Our starting design is an 88-residue minibinder that lays two helices against its target, a bacterial polymerase nucleotidyl transferase domain-containing protein.

Target: MVWKSRKDLRMDKKTLLRDAPQNLIEAFYESLQASGIAVDEIIMFGSYAKKTFRPDSDLDLCVISNKFGNNSFEEMMALTKISSKIDPMIEAHPYNRRDLNNKFDPLAKEITNFGIKVI

Starting binder: MEELRQEIAFIDRLIARKKAKIAKHNRQIGAREDQYYNPAPGADKGAIMRAINRFKLVVLKLKYNIGVAREIRADVVEELEEAIRAAQ

Folding the sequences together gives this model.
Amino acid sequence: MVWKSRKDLRMDKKTLLRDAPQNLIEAFYESLQASGIAVDEIIMFGSYAKKTFRPDSDLDLCVISNKFGNNSFEEMMALTKISSKIDPMIEAHPYNRRDLNNKFDPLAKEITNFGIKVI
Amino acid sequence: MEELRQEIAFIDRLIARKKAKIAKHNRQIGAREDQYYNPAPGADKGAIMRAINRFKLVVLKLKYNIGVAREIRADVVEELEEAIRAAQ
């Protein structure tokens, strides 16, 4: 389950994030490592990377690992379970680096064109 | 009591944003399905199908998250109703 209680849906004065993006990203990275998930890179994309975010915008993160790409459902659920304990506004997407080259994937295109490496 | 109403409004905005993302991703899926079944000469249909499958999983995750948000919303609504009754 991505959310366990209403405490996971806390509000703040400027955004719905529980903390500054850099603090959330660092906590997420540490939790991924503690869970044994090999992380090569984390790229922030979407409205936070473009500086067009609104108070209710998600924090969009691409997690790159050479271990991803074999079972996309399990990989996505693993990231979601971890991110939701930190902040349910985090939207994490597992990618193998080779999958970022798929020109038919508009998310990969956005990550490549506007993403900011944050880990 | 006002805090409970604000929580419900927050959850409703979160659900609305996720529904908008589902609609956007479904349009991308449809566009890629058109490319898959009517491919340009030499098109890499494997790459098209991988993109389709990825966005289908993203949509499935978004639908699951909406379901969880609705369950939390129901709990907050019940708490609000109880607070209203206690104030009468």

On binder helix 1, Phe10 and Leu14 rest against target Met89, while Arg17, Lys18 and Lys21 face an acidic patch: target Asp56, Asp58, Asp60 and Glu91. Helix 2 runs from the target's Phe104 loop across a strand to the helix bearing Phe73 and Met76.

All structures and binding changes here are computed, not measured. Each step makes two swaps in the binder and compares the result with the reference, the best design so far.

## Step 1: Lys18 and Gln35

Problem: Does swapping Lys18 to Glu and Gln35 to Arg hurt or help binding?

Solution: It hurts predicted binding greatly. Position 18 trades a salt bridge to target Glu91 for contact with target Trp3, while position 35 stays against target Phe104. A negative charge near the acidic patch is the likely problem, though neither swap is tested alone.

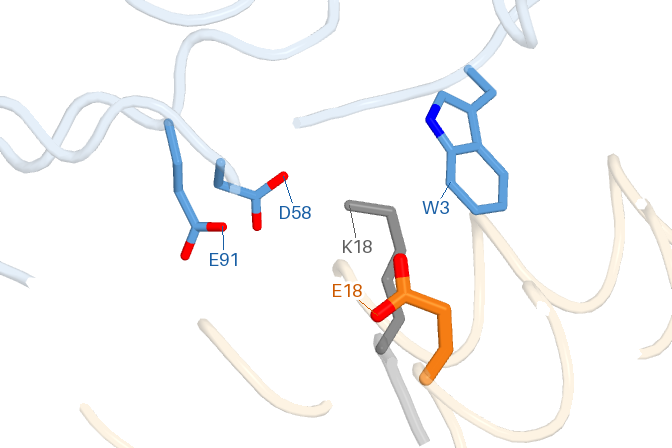
Lys18 to Glu near target Trp3, Asp58 and Glu91, with the old side chain gray, the new orange and target residues blue. Here and below, any dashes link polar atoms that lie close in one sampled model; a bond that most other predictions lack is treated as absent in the text.

## Step 2: Ala51 and Val58

Problem: A colleague thinks Ala51 to Asn with Val58 to Lys weakens binding. Do you agree?

Solution: Yes, predicted binding is far weaker. These helix 2 residues originally meet target Phe104, Asp105 and His93. The variant cannot be placed reliably, so its contacts offer no explanation.

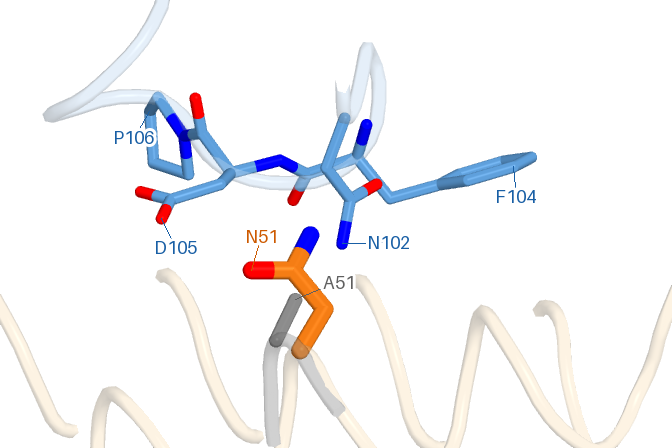
Ala51 to Asn, overlaid on the reference pose, beside target Phe104 and Asp105.

## Step 3: Leu14 and Ile48

Problem: Does Leu14 to Val with Ile48 to Leu make a stronger binder?

Solution: Yes, it is predicted to be stronger and becomes the reference. Both positions stay hydrophobic and keep their target partners, Met89 and Phe104 respectively. Some contacts elsewhere disappear, leaving the gain unexplained.

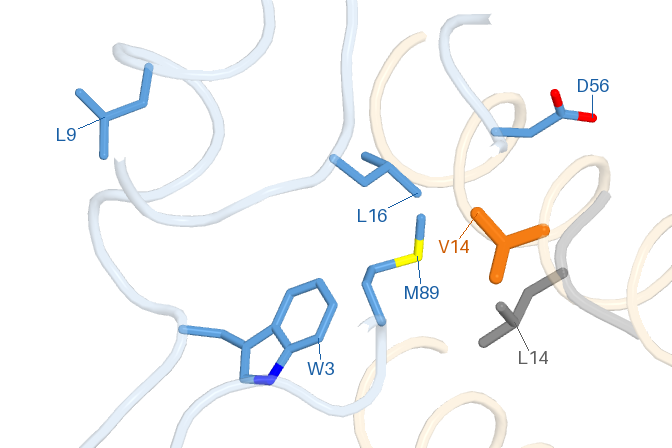
Leu14 to Val near target Leu9, Leu16 and Met89.

## Step 4: Arg32 and Lys61

Problem: Does Arg32 to Leu with Lys61 to Ala help or hurt?

Solution: It helps modelled binding, and both swaps carry forward. Position 32 loses its hydrogen bond to target Phe104's backbone. Ala61 still touches target Met76 and Thr80, while the salt bridge to target Glu91 passes from binder Lys61 to Lys21. Binder Leu60 also reaches target Met77. Perhaps the helices settle better, but neither swap can claim sole credit.

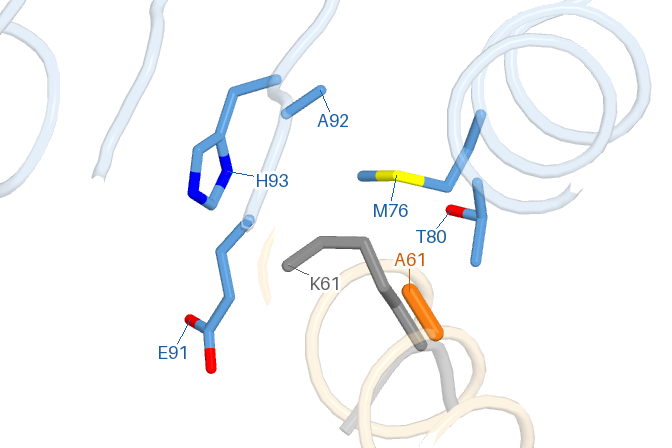
Lys61 to Ala near target Met76, Thr80 and Glu91.

## Step 5: Phe10 and Val68

Problem: Is it true that Phe10 to Glu with Val68 to Ala binds more poorly?

Solution: No, predicted binding is comparable, so the reference stays. Glu10 keeps contact with target Leu16 and forms salt bridges to target Arg10 and Lys13, possibly offsetting the lost ring. Ala68 lets go of target Pro88.

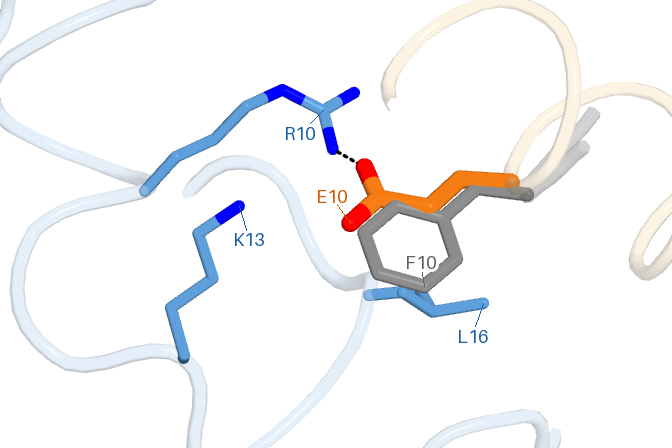
Phe10 to Glu near target Arg10, Lys13 and Leu16.

## Step 6: Gln35 and Arg54

Problem: Is the variant with Gln35 to Leu and Arg54 to Trp stronger?

Solution: No, it is predicted to be much weaker. Gln35 only grazes the target, and Leu35 has no lasting contact. Trp54 lies against target Met76, His93, Pro94 and Tyr95 but loses arginine's salt bridge to target Asp105. Contacts elsewhere on both helices vanish, suggesting that the bulky ring disturbs the fit.

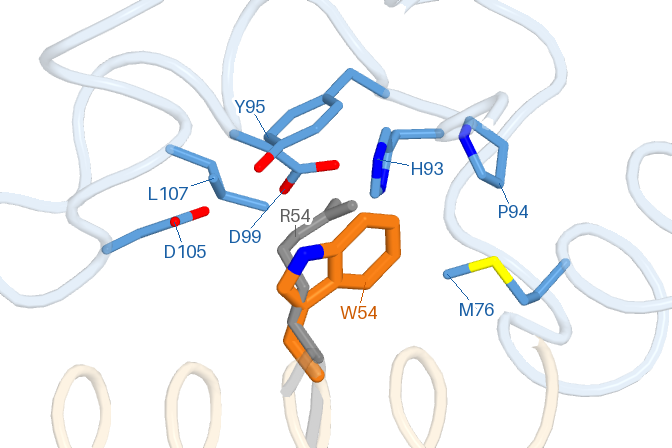
Arg54 to Trp near target His93, Tyr95 and Asp105.

## Step 7: Arg13 and Glu79

Problem: Do Arg13 to Leu and Glu79 to Lys hurt or help?

Solution: Neither, by prediction. Arg13 merely brushes target Asp56, Glu79 pairs with target Arg6, and neither replacement holds a contact. That outlying salt bridge appears dispensable.

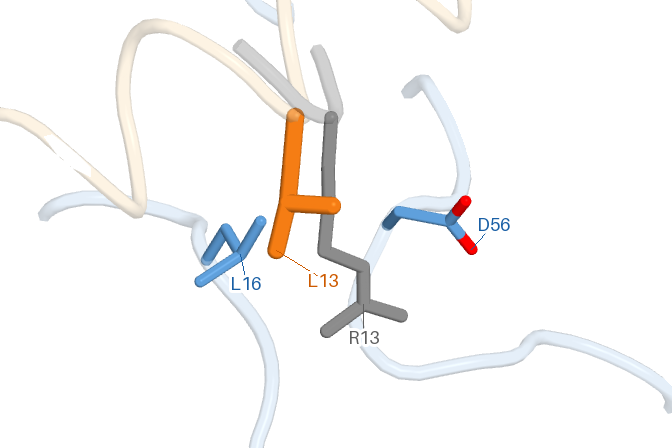
Arg13 to Leu near target Leu16 and Asp56.

## Step 8: Leu57 and Asn65

Problem: Would you agree that Leu57 to Tyr with Asn65 to Gln weakens binding?

Solution: No, computed binding is similar. Tyr57 covers the same target residues as leucine: Ser72, Phe73 and Met76. Gln65 leaves target Pro88 to touch Thr80 and hydrogen-bond with Ser84, apparently an even trade.

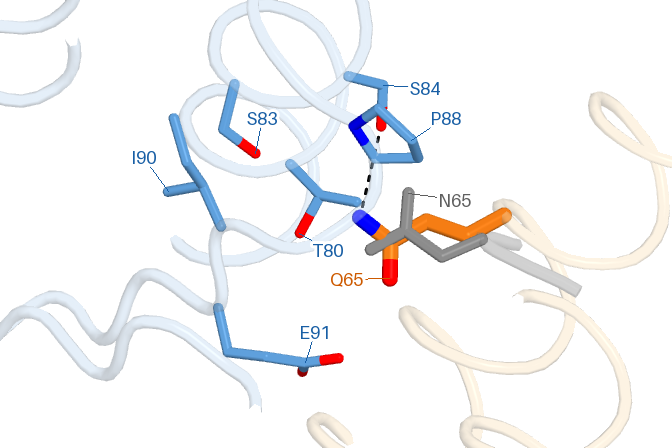
Asn65 to Gln near target Thr80, Ser84 and Pro88.

## Step 9: Arg17 and Ile72

Problem: Does Arg17 to Thr with Ile72 to Asp beat the reference?

Solution: No, the two are predicted to be equivalent. Position 17 gives up a hydrogen bond to target Asp56's backbone and a salt bridge to target Asp58. Asp72 gains a salt bridge to target Arg6, which may compensate.

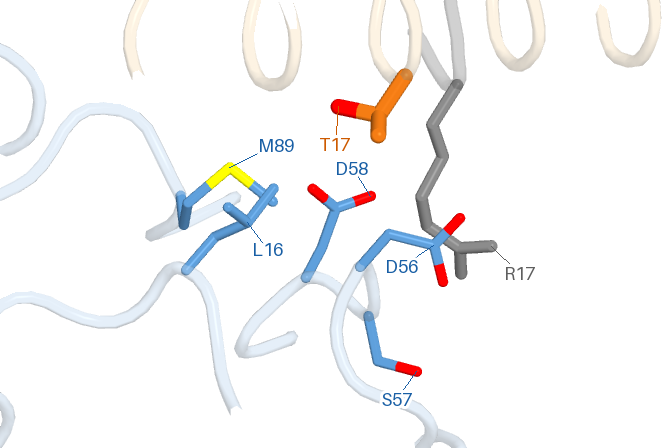
Arg17 to Thr near target Asp56, Ser57 and Asp58.

## Step 10: Phe10 and Asn65

Problem: Is binding helped or hurt by Phe10 to Ala with Asn65 to Lys?

Solution: Neither, as modelled. Ala10 keeps target Leu16 but loses target Arg10. The long Lys65 hydrogen-bonds to target Ser83, Ser84 and the Ile90 backbone. These changes may cancel, or each may matter little.

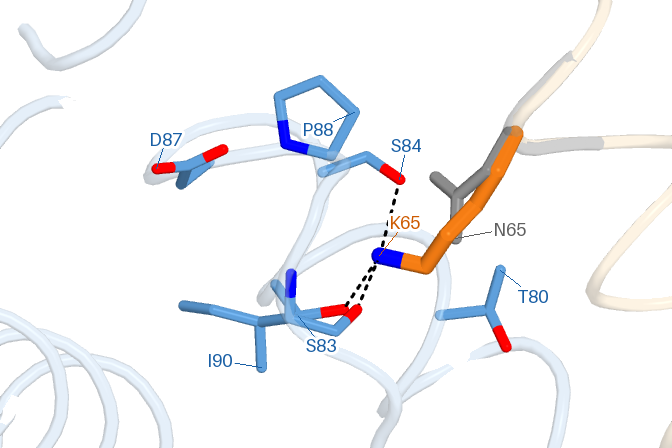
Asn65 to Lys near target Ser83, Ser84 and Ile90.

## Step 11: Glu3 and Arg54

Problem: A colleague expects Glu3 to Arg with Arg54 to Glu to bind more poorly. Does it?

Solution: Yes, far more poorly in the prediction. Position 3 has no stable contact either way. Arg54 bonds with target Pro94, Tyr95 and Asp105, whereas Glu54 hardly reaches that surface. Repulsion from target Asp99 and Asp105 is a plausible cause.

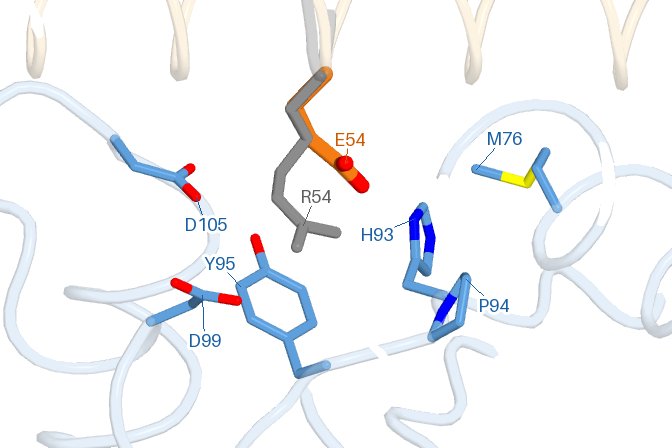
Arg54 to Glu near target Tyr95, Asp99 and Asp105.

## Step 12: Ala47 and Ala51

Problem: Do Ala47 to Asn and Ala51 to Asn strengthen binding?

Solution: No, predicted binding is weaker. Both alanines nestle against target Phe104. The asparagines hydrogen-bond to target Asn102 and the Phe104 backbone, but binder positions 48 and 51 lose their packing against this loop. Larger polar groups may hold it away.

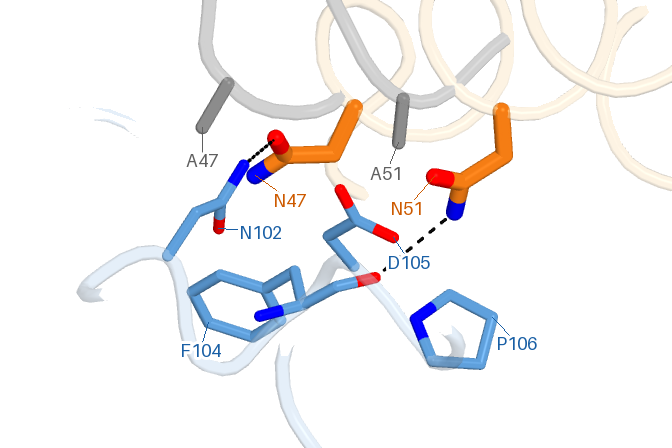
Ala47 to Asn and Ala51 to Asn near target Asn102, Phe104 and Asp105.

## Step 13: Phe10 and Arg17

Problem: Does Phe10 to Tyr with Arg17 to Thr hurt or help?

Solution: It helps predicted binding, and this variant becomes the reference. Tyr10 leaves target Arg10, sits among target Trp3, Leu16, Arg18 and Pro88, and hydrogen-bonds to the Leu16 backbone. Thr17 loses arginine's polar bonds but still touches target Asp56. Tyrosine's ring and hydroxyl offer a tempting explanation, though the shorter Thr17 may contribute.

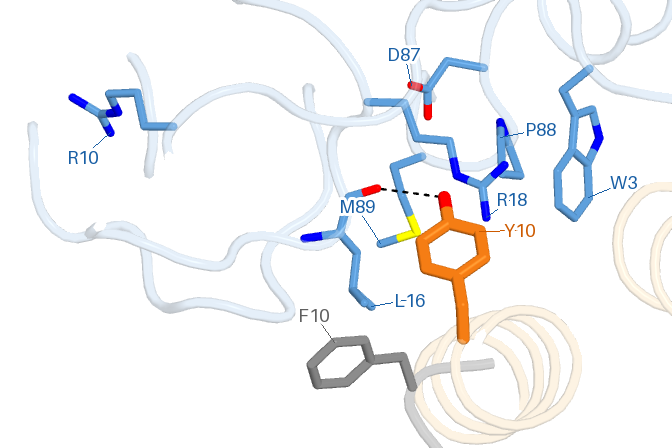
Phe10 to Tyr near target Trp3, Leu16, Arg18 and Pro88.

## Step 14: Ile11 and Lys21

Problem: Is it true that Ile11 to Tyr with Lys21 to His weakens binding?

Solution: No, modelled binding is comparable. Position 11 loses target Trp3, and His21 merely touches target Asp58, where lysine forms salt bridges to Asp58, Asp60 and Glu91. The contacts do not explain why this costs so little.

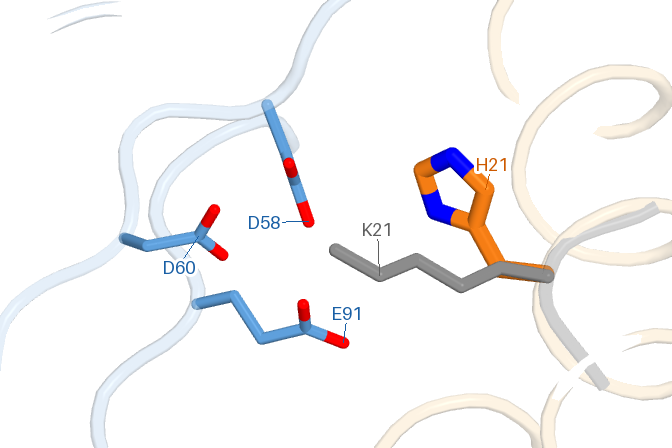
Lys21 to His near target Asp58, Asp60 and Glu91.

## Step 15: Arg54 and Asp75

Problem: Is the binder stronger with Arg54 to Val and Asp75 to Asn?

Solution: No, it is computed to be equivalent. Position 75 is marginal before and after. Val54 loses the salt bridges to target Asp99 and Asp105 and only skims that surface. Steps 6 and 11 therefore probably reflect added bulk or negative charge more than the missing arginine, although their reference differs.

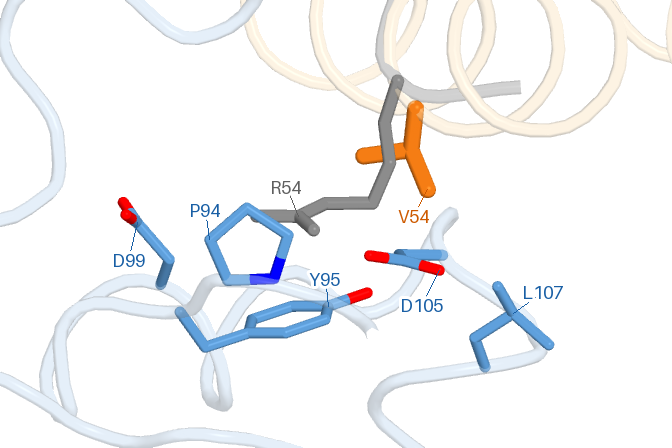
Arg54 to Val near target Tyr95, Asp99 and Asp105.

## Step 16: Tyr10 and Phe55

Problem: Do Tyr10 to Leu and Phe55 to Leu help or hurt?

Solution: Neither, in the prediction, though the pose shifts. Leu10 leaves tyrosine's site for target Pro55 and Asp56, while binder Leu55 keeps target Pro106 but loses Leu107. New helix 1 contacts with target Asp56 may make up the difference.

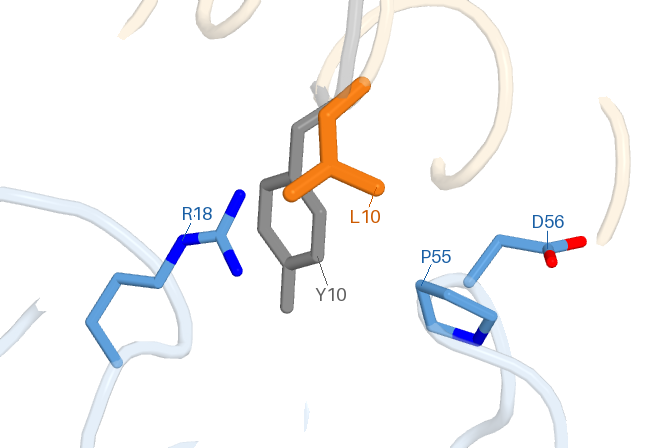
Tyr10 to Leu, with the old binder overlaid on the new pose, near target Arg18, Pro55 and Asp56.

## Step 17: Leu57 and Leu60

Problem: A colleague suspects that Leu57 to Gly with Leu60 to Ala weakens binding. What do you think?

Solution: Predicted binding is comparable. Gly57 largely gives up leucine's hold on target Ser72, Phe73 and Met76, while Ala60 keeps target Phe73 but loses Met77. New hydrogen bonds from binder Asn53 and Arg54 to target Asn71 and Ser72 may compensate.

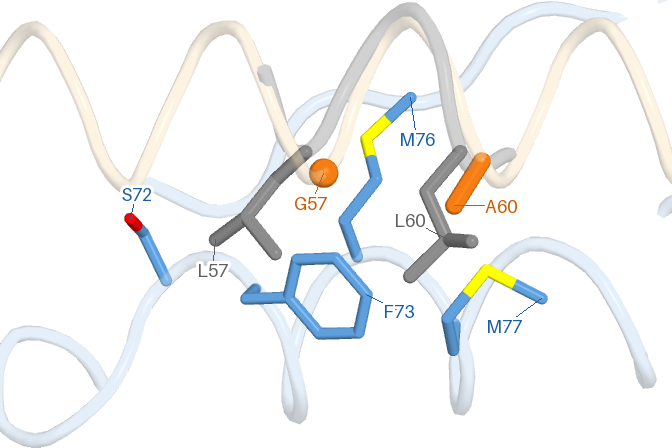
Leu57 to Gly and Leu60 to Ala near target Phe73, Met76 and Met77.

## What this target wants

The best design comes from step 13 and is predicted to bind far better than the start. It carries Phe10 to Tyr, Leu14 to Val, Arg17 to Thr, Arg32 to Leu, Ile48 to Leu and Lys61 to Ala.

Final binder: MEELRQEIAYIDRVIATKKAKIAKHNRQIGALEDQYYNPAPGADKGALMRAINRFKLVVLALKYNIGVAREIRADVVEELEEAIRAAQ

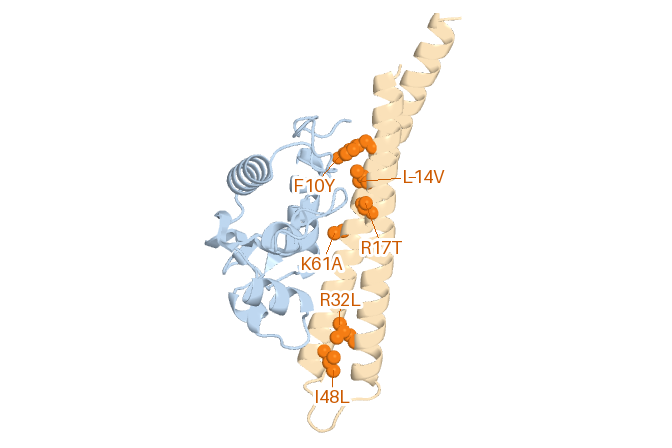
The final complex, with the target pale blue, the binder pale orange and side chains that differ from the start as orange spheres.

Because swaps come in pairs, single-position preferences are inferences. On helix 1, the predictions favor Tyr10 together with Thr17, placing the ring by target Trp3 and Leu16. They also favor a compact hydrophobic residue at 14 against target Pro88 and Met89, and lysine at 18 facing target Glu91.

On helix 2, they favor alanines at 47 and 51 and leucine at 48 against the target's Phe104 loop, valine at 58 on target His93, and alanine at 61 by target Met76 and Thr80. Position 54 accepts arginine or valine, while 57, 60 and 65 tolerate varied side chains.

The predictions argue against negative charge at 18 or 54, a bulky ring at 54, and larger polar residues at 47, 51 and possibly 58. Here, a close fit without charge repulsion appears to matter more than additional salt bridges or hydrogen bonds.